Client: How does my starting design, a 72-residue minibinder, sit on its target, a STAS/SEC14 domain-containing protein from Aureibaculum?

Target: MEIKFSIEPEFLEVQLNGSFTQDAFVDFLRLLGKKDSENIYIDASKLQNTNLTYQERFDIVNVSLANLNFAAKIAIVWPKRDINHFIIDNMQRHGHAIQIFSEINKAKSWLLKK

Starting design: SKEQIDAVEAEIKPRQDRFYDLMQQYEAAKGAGEVAAEQALQQQLQELEKELQRLSAELAELLEEYEAEQRQ

Structure prediction before any mutation:
Amino acid sequence: MEIKFSIEPEFLEVQLNGSFTQDAFVDFLRLLGKKDSENIYIDASKLQNTNLTYQERFDIVNVSLANLNFAAKIAIVWPKRDINHFIIDNMQRHGHAIQIFSEINKAKSWLLKK
Amino acid sequence: SKEQIDAVEAEIKPRQDRFYDLMQQYEAAKGAGEVAAEQALQQQLQELEKELQRLSAELAELLEEYEAEQRQ
């Protein structure tokens, strides 16, 4: 899995390319937790192997809760067929402003609303 | 149909909540060295994973059919 950060005027942009692996995604979450950005846009629309098991999803929730800043608003674009709200629902239960989308325009529009 | 999508989503949500709860119990049992509880929870989680994967595949098919109808 390849990770590219770009600083844009209104958000930190993240591109995830290649294939999902649990270890690489956990490392990505730890790195993301060190960023100071208030608005974070993650484009995983081209990421492969994105139909995660529920054990993988649970582990991602735990790592995200341990590392991500409550002040960060996060929009993530995920491959449409593999979208599942398990992670998002559990993150939101703990007060995180995070949402998943199938479309780039909807993700950016949501992210930039107050 | 929209009713079929709603019905499958209604099956998924409580099973997702149960999966989360069982995983927390599993990690607690593993951390406490409770081998019998850990193994029993692992078996329950494996069965629930299979059920959730089946429901997720069914939902994906229903959503594809619904979206194809909307494009006509």

Consultant: Every structure and outcome here is computed, not measured. The binder uses two helices. On the first, Gln16, Phe19, Tyr20, Met23, Gln24 and Glu27 cover the target's aromatic Tyr54, Phe58 and Phe86, while Lys13 pairs with target Asp89. On the second, Glu49 and Leu52 meet target Tyr54, and Glu67 pairs with target Lys80.

Client: I claim that glycine in place of the binder's Met23, with asparagine in place of Glu49, improves predicted binding. Do you agree?

Consultant: I disagree; it is predicted to bind far worse. Glycine gives up most contact with target Phe58. The shorter asparagine keeps a hydrogen bond to the target backbone at Tyr54 but loses the one at Gln55. Either loss could matter.

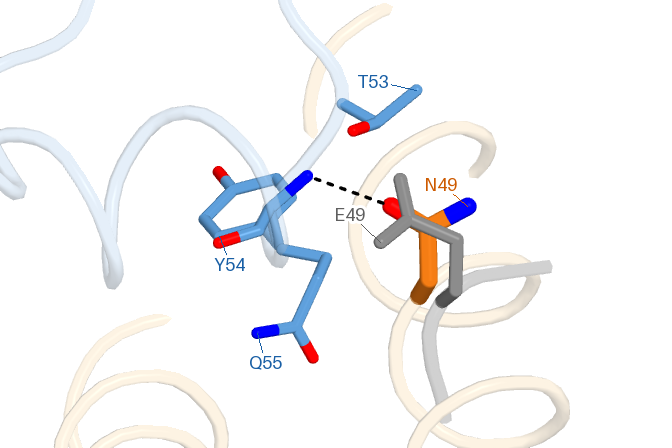
Asparagine (orange) in place of Glu49 (gray), with target Thr53, Tyr54 and Gln55 (blue). Here and below, any dashes link polar atoms that lie close in one sampled model; the discussion ignores those that don't recur across predictions.

Client: Should I expect lysine in place of Glu27 to boost binding?

Consultant: No, expect a decline. Lysine still rests on target Phe58 and replaces a like-charge encounter with a salt bridge to target Asp59. That looks favorable, so the contacts don't explain the result.

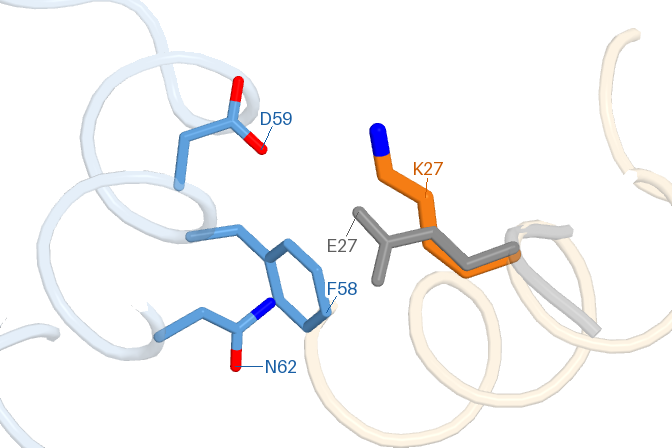
Lysine in place of Glu27, with target Phe58, Asp59 and Asn62.

Client: With arginine in place of Ser56, does the variant retain less predicted affinity?

Consultant: Yes, far less is predicted. This second-helix serine only grazes target Tyr54 and Asn84. Arginine may be too large there, but the variant has no reliable placement to confirm that.

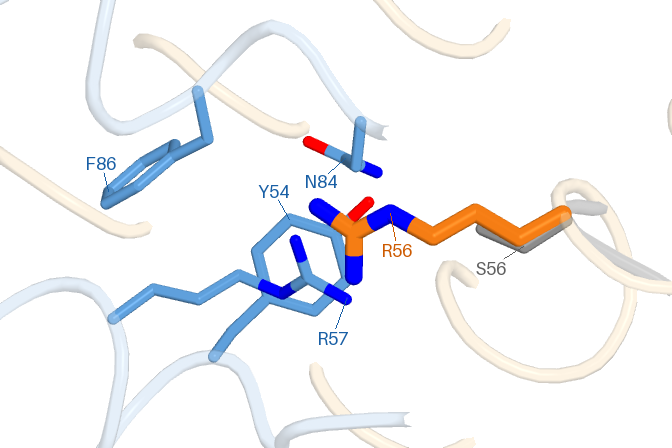
Arginine in place of Ser56, overlaid on the earlier pose, with target Tyr54, Arg57, Asn84 and Phe86.

Client: Assess whether leucine in place of Glu49 damages modelled binding.

Consultant: It does; modelled binding suffers badly, and the pose becomes uncertain. Leucine cannot make glutamate's hydrogen bonds to the target backbone at Tyr54 and Gln55, which may remove an anchor.

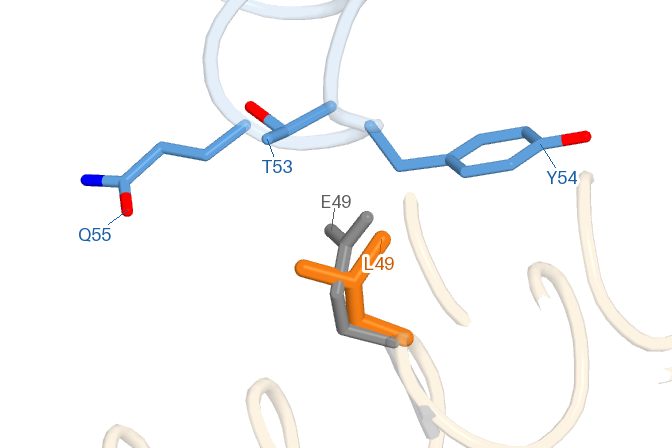
Leucine in place of Glu49, overlaid on the earlier pose, with target Thr53, Tyr54 and Gln55.

Client: Is aspartate in place of Glu61 predicted to be neutral?

Consultant: No, it is predicted to help, and this becomes the working design. The second-helix glutamate has no steady partner, whereas the shorter aspartate forms a salt bridge with target Arg81, apparently positioning the same charge better. Binder Ala60 also gains contact with that arginine, and binder Phe19 with target Phe86.

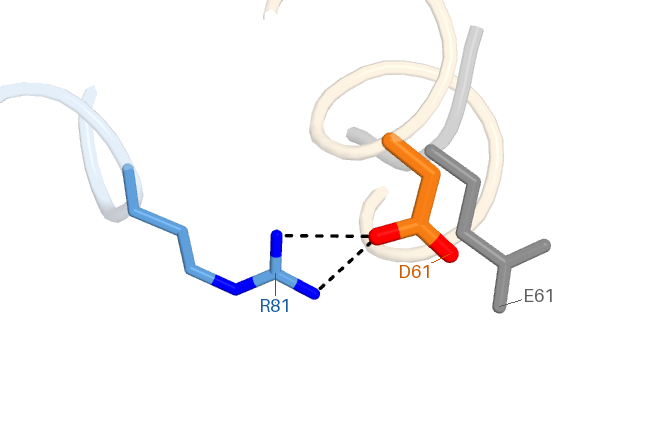
Aspartate in place of Glu61, with target Arg81.

Client: Suppose I say leucine in place of Glu27, with methionine in place of Gln53, improves predicted binding. Agree or disagree?

Consultant: Agree, the prediction is better, and both carry forward. Leucine stays against target Phe58 without putting a negative charge near target Asp59. On the second helix, methionine trades a hydrogen bond to the backbone of target Leu52 for packing against target Tyr54. Nonpolar side chains plausibly suit these rings, though neither mutation earns separate credit.

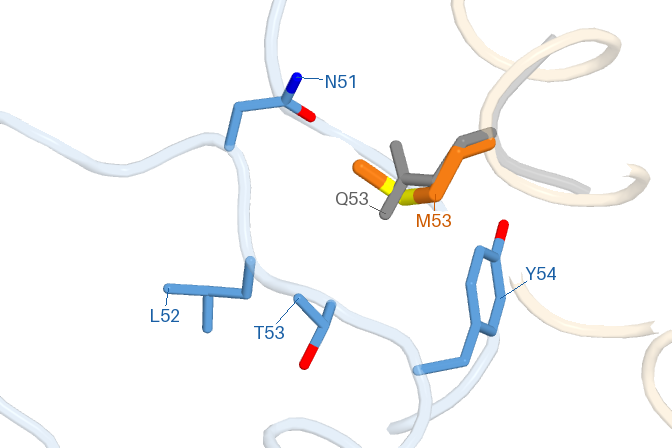
Methionine in place of Gln53, with target Asn51, Leu52, Thr53 and Tyr54.

Client: Should I expect a boost from methionine in place of Gln24, threonine in place of Leu52, tryptophan in place of Ala60 and arginine in place of Glu64?

Consultant: No, expect a steep decline, with no dependable pose. In the working design, Gln24 touches target Phe58, Leu52 touches target Tyr54, and Ala60 and Glu64 engage target Arg81. Bulk and positive charge beside that arginine could hurt, but the causes are entangled.

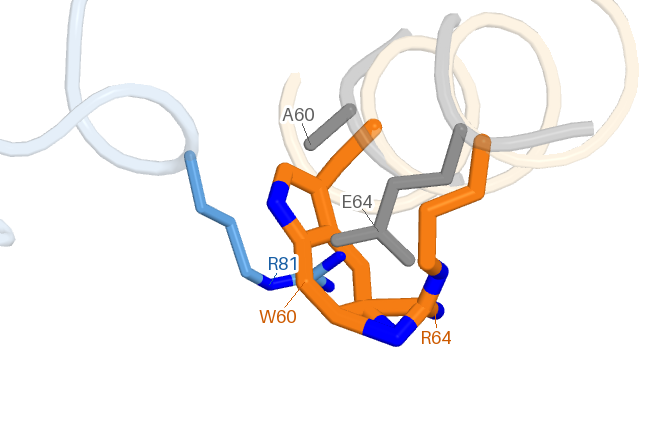
Tryptophan in place of Ala60 and arginine in place of Glu64, overlaid on the earlier pose, with target Arg81.

Client: Does glutamine in place of Glu9 leave less computed affinity?

Consultant: Yes, computed affinity falls sharply, and the placement is unclear. This first-helix glutamate has no steady target contact, so the contacts offer no explanation.

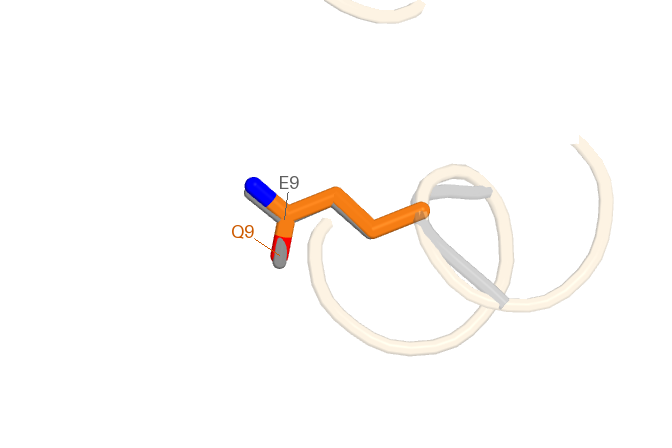
Glutamine in place of Glu9, overlaid on the earlier pose, with no target residue close enough to draw.

Client: Assess whether predicted binding suffers with glutamine in place of Lys13, arginine in place of Gln16, glutamine in place of Glu49 and phenylalanine in place of Leu52.

Consultant: It does; predicted binding suffers greatly, and no trustworthy pose emerges. Losing lysine removes the charge that pairs with target Asp89, and the other mutations all alter neighbors of target Tyr54. Any could contribute.

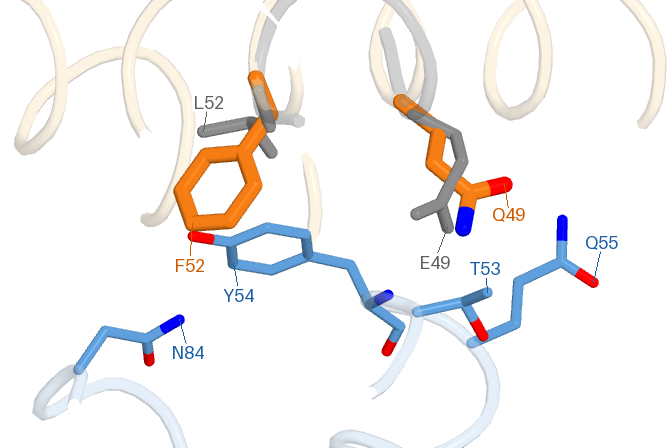
Glutamine in place of Glu49 and phenylalanine in place of Leu52, overlaid on the earlier pose, with target Tyr54 and Gln55.

Client: Is it neutral to combine aspartate in place of Gln16, glycine in place of Met23, asparagine in place of Glu49 and glutamine in place of Ser56?

Consultant: No, it is predicted to be beneficial, and all four join the working design. Binder Asp16 and Gln56 keep their predecessors' hydrogen bonds to target Tyr54, and Gln56 adds packing against target Asn84, although Asp16 lies near the like-charged target Asp89. Binder Phe19 gains contact with target Phe58, which Gly23 largely vacates, and binder Met53 reaches target Asn51. Asn49 again loses the backbone bond to target Gln55. The glycine and asparagine pair fares poorly in the starting design, so its effect seems to depend on the surrounding sequence.

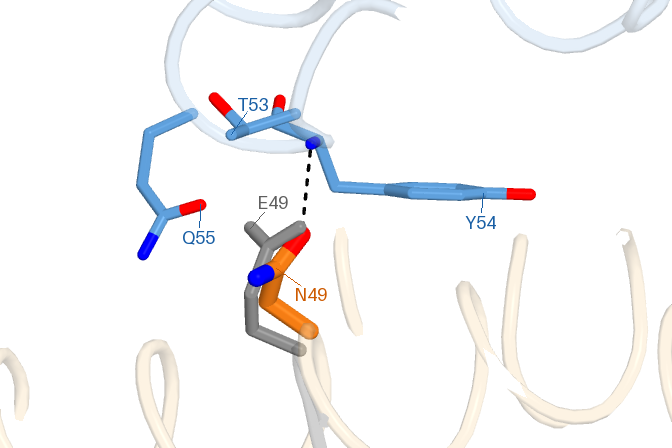
Asparagine in place of Glu49, with target Thr53, Tyr54 and Gln55.

Client: I claim better predicted binding for tyrosine in place of Ile12, isoleucine in place of Gln24, phenylalanine in place of Leu52 and glutamine in place of Asp61. Agreed?

Consultant: No, it is predicted to bind far worse, with an unresolved pose. Binder Ile12 skims target Tyr54, while Gln24 and Leu52 lean on target Phe58 and Tyr54. Larger rings might crowd that tyrosine, and glutamine lacks the charge that pairs with target Arg81, but neither effect is isolated.

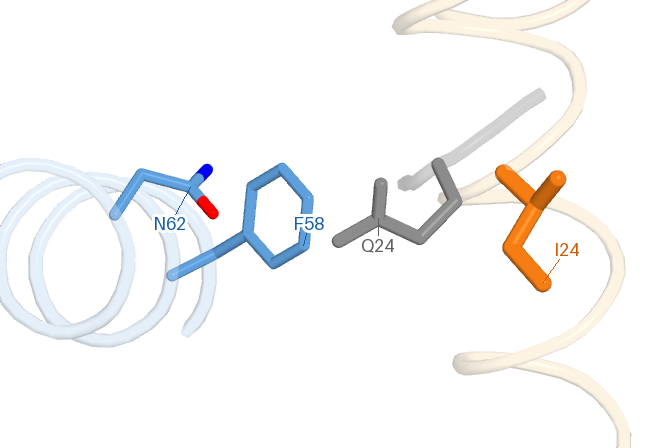
Isoleucine in place of Gln24, overlaid on the earlier pose, with target Phe58 and Asn62.

Client: Should I expect tyrosine in place of Leu27 to boost binding?

Consultant: No, expect about the same, so leucine stays. Tyrosine still meets target Phe58 and adds hydrogen bonds to target Gln55 and Asp59, while binder Asn49 loses its packing against that glutamine. These may offset each other.

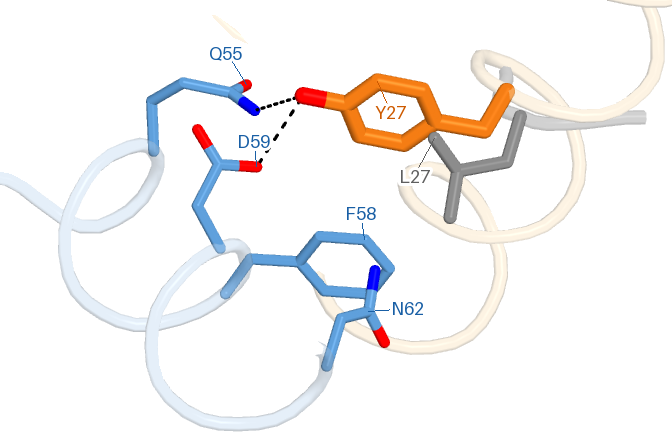
Tyrosine in place of Leu27, with target Gln55, Phe58 and Asp59.

Client: With isoleucine in place of Phe19 and arginine in place of Leu45, does the variant retain less predicted affinity?

Consultant: Yes, much less is predicted, and it cannot be reliably placed. Binder Phe19 spans target Tyr54, Gln55, Phe58 and Phe86, whereas second-helix Leu45 merely brushes target Gln55. Losing the ring is a plausible cause, though the new charge could contribute.

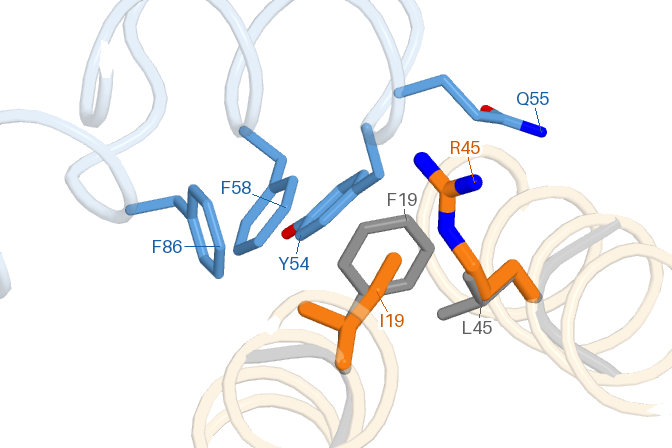
Isoleucine in place of Phe19 and arginine in place of Leu45, overlaid on the earlier pose, with target Tyr54, Gln55, Phe58 and Phe86.

Client: Assess whether methionine in place of Asp16, with glutamate in place of Leu52, damages modelled binding.

Consultant: It does; modelled binding drops steeply, leaving the pose in doubt. Both original residues touch target Tyr54. Methionine cannot reproduce aspartate's hydrogen bond, and glutamate brings charge to a nonpolar contact, so both are suspects.

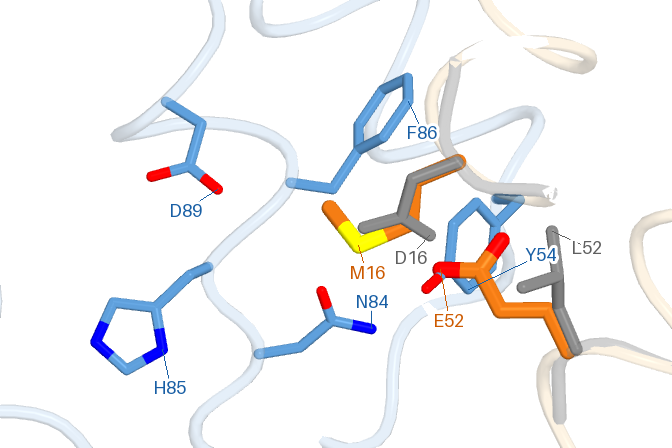
Methionine in place of Asp16 and glutamate in place of Leu52, overlaid on the earlier pose, with target Tyr54, Phe86 and Asp89.

Client: Is tyrosine in place of both Phe19 and Gln24 neutral?

Consultant: Yes, it is predicted to be about neutral, and neither is kept. Binder Tyr19 preserves the aromatic packing and hydrogen-bonds to the backbone of target Gln55. Binder Tyr24 and Tyr20 gain bonds to target Asn62 and His94, respectively. Such bonds may only repay the cost of displacing water.

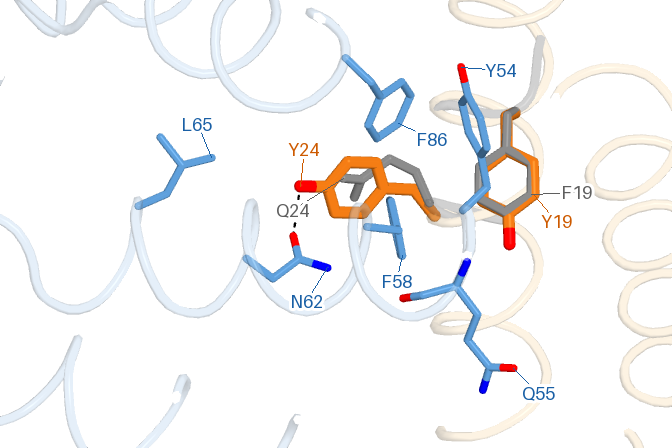
Tyrosine in place of Phe19 and Gln24, with target Tyr54, Gln55, Phe58, Asn62 and Phe86.

Client: I claim glutamate in place of Asp16 improves predicted binding. Do you agree?

Consultant: I disagree; the prediction is about equal, so aspartate stays. The longer acid keeps the hydrogen bond to target Tyr54 and remains near target Asp89. Binder Gln56 gains packing against that tyrosine, while binder Phe19 loses target Phe86.

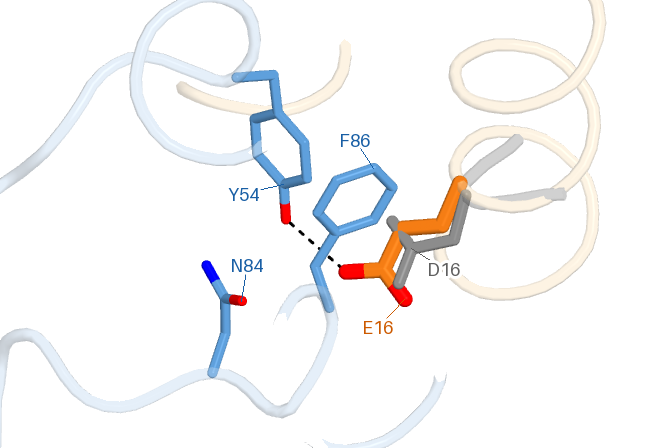
Glutamate in place of Asp16, with target Tyr54, Asn84 and Phe86.

Client: Should I expect a boost from serine in place of Gln24 and phenylalanine in place of Glu64?

Consultant: No, expect essentially no change, and the working design stands. Serine scarcely reaches target Phe58, while binder positions 60 and 64 lose their packing and salt bridge with target Arg81. Those contacts appear dispensable here.

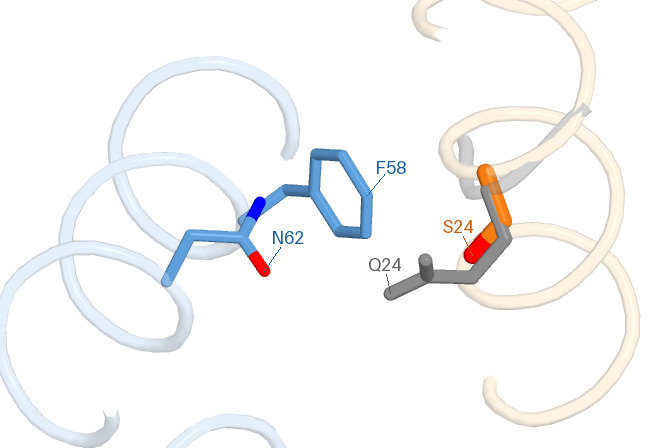
Serine in place of Gln24, with target Phe58 and Asn62.

Client: Which design is best overall?

Consultant: The working design with Asp16, Gly23, Leu27, Asn49, Met53, Gln56 and Asp61. It is predicted to bind far better than the start, with a confidently modelled interface.

Final design: SKEQIDAVEAEIKPRDDRFYDLGQQYLAAKGAGEVAAEQALQQQLQELNKELMRLQAELADLLEEYEAEQRQ

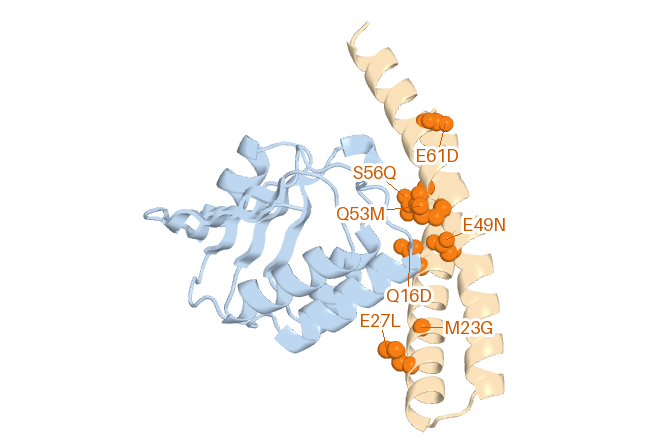
The final complex, with the target pale blue, the binder pale orange and side chains that differ from the start as orange spheres.

Client: What does this target want from a binder?

Consultant: The predictions favor covering its Tyr54, Phe58 and Phe86 with aromatic rings at binder positions 19 and 20, flanked by nonpolar side chains at 27, 52 and 53. They favor hydrogen-bonding partners for target Tyr54 at binder positions 16, 49 and 56, with either acid serving at 16. Aspartate at 61 suits target Arg81, and binder Glu67, never varied, pairs with target Lys80.

They disfavor leucine at binder position 49, arginine at 56, lysine at 27 and glutamine at 9. Replacing binder Leu52 or removing the ring at 19 also looks risky, though that evidence comes only from combined mutations. Extra hydrogen bonds from tyrosines at 19, 24 and 27 bring no predicted gain.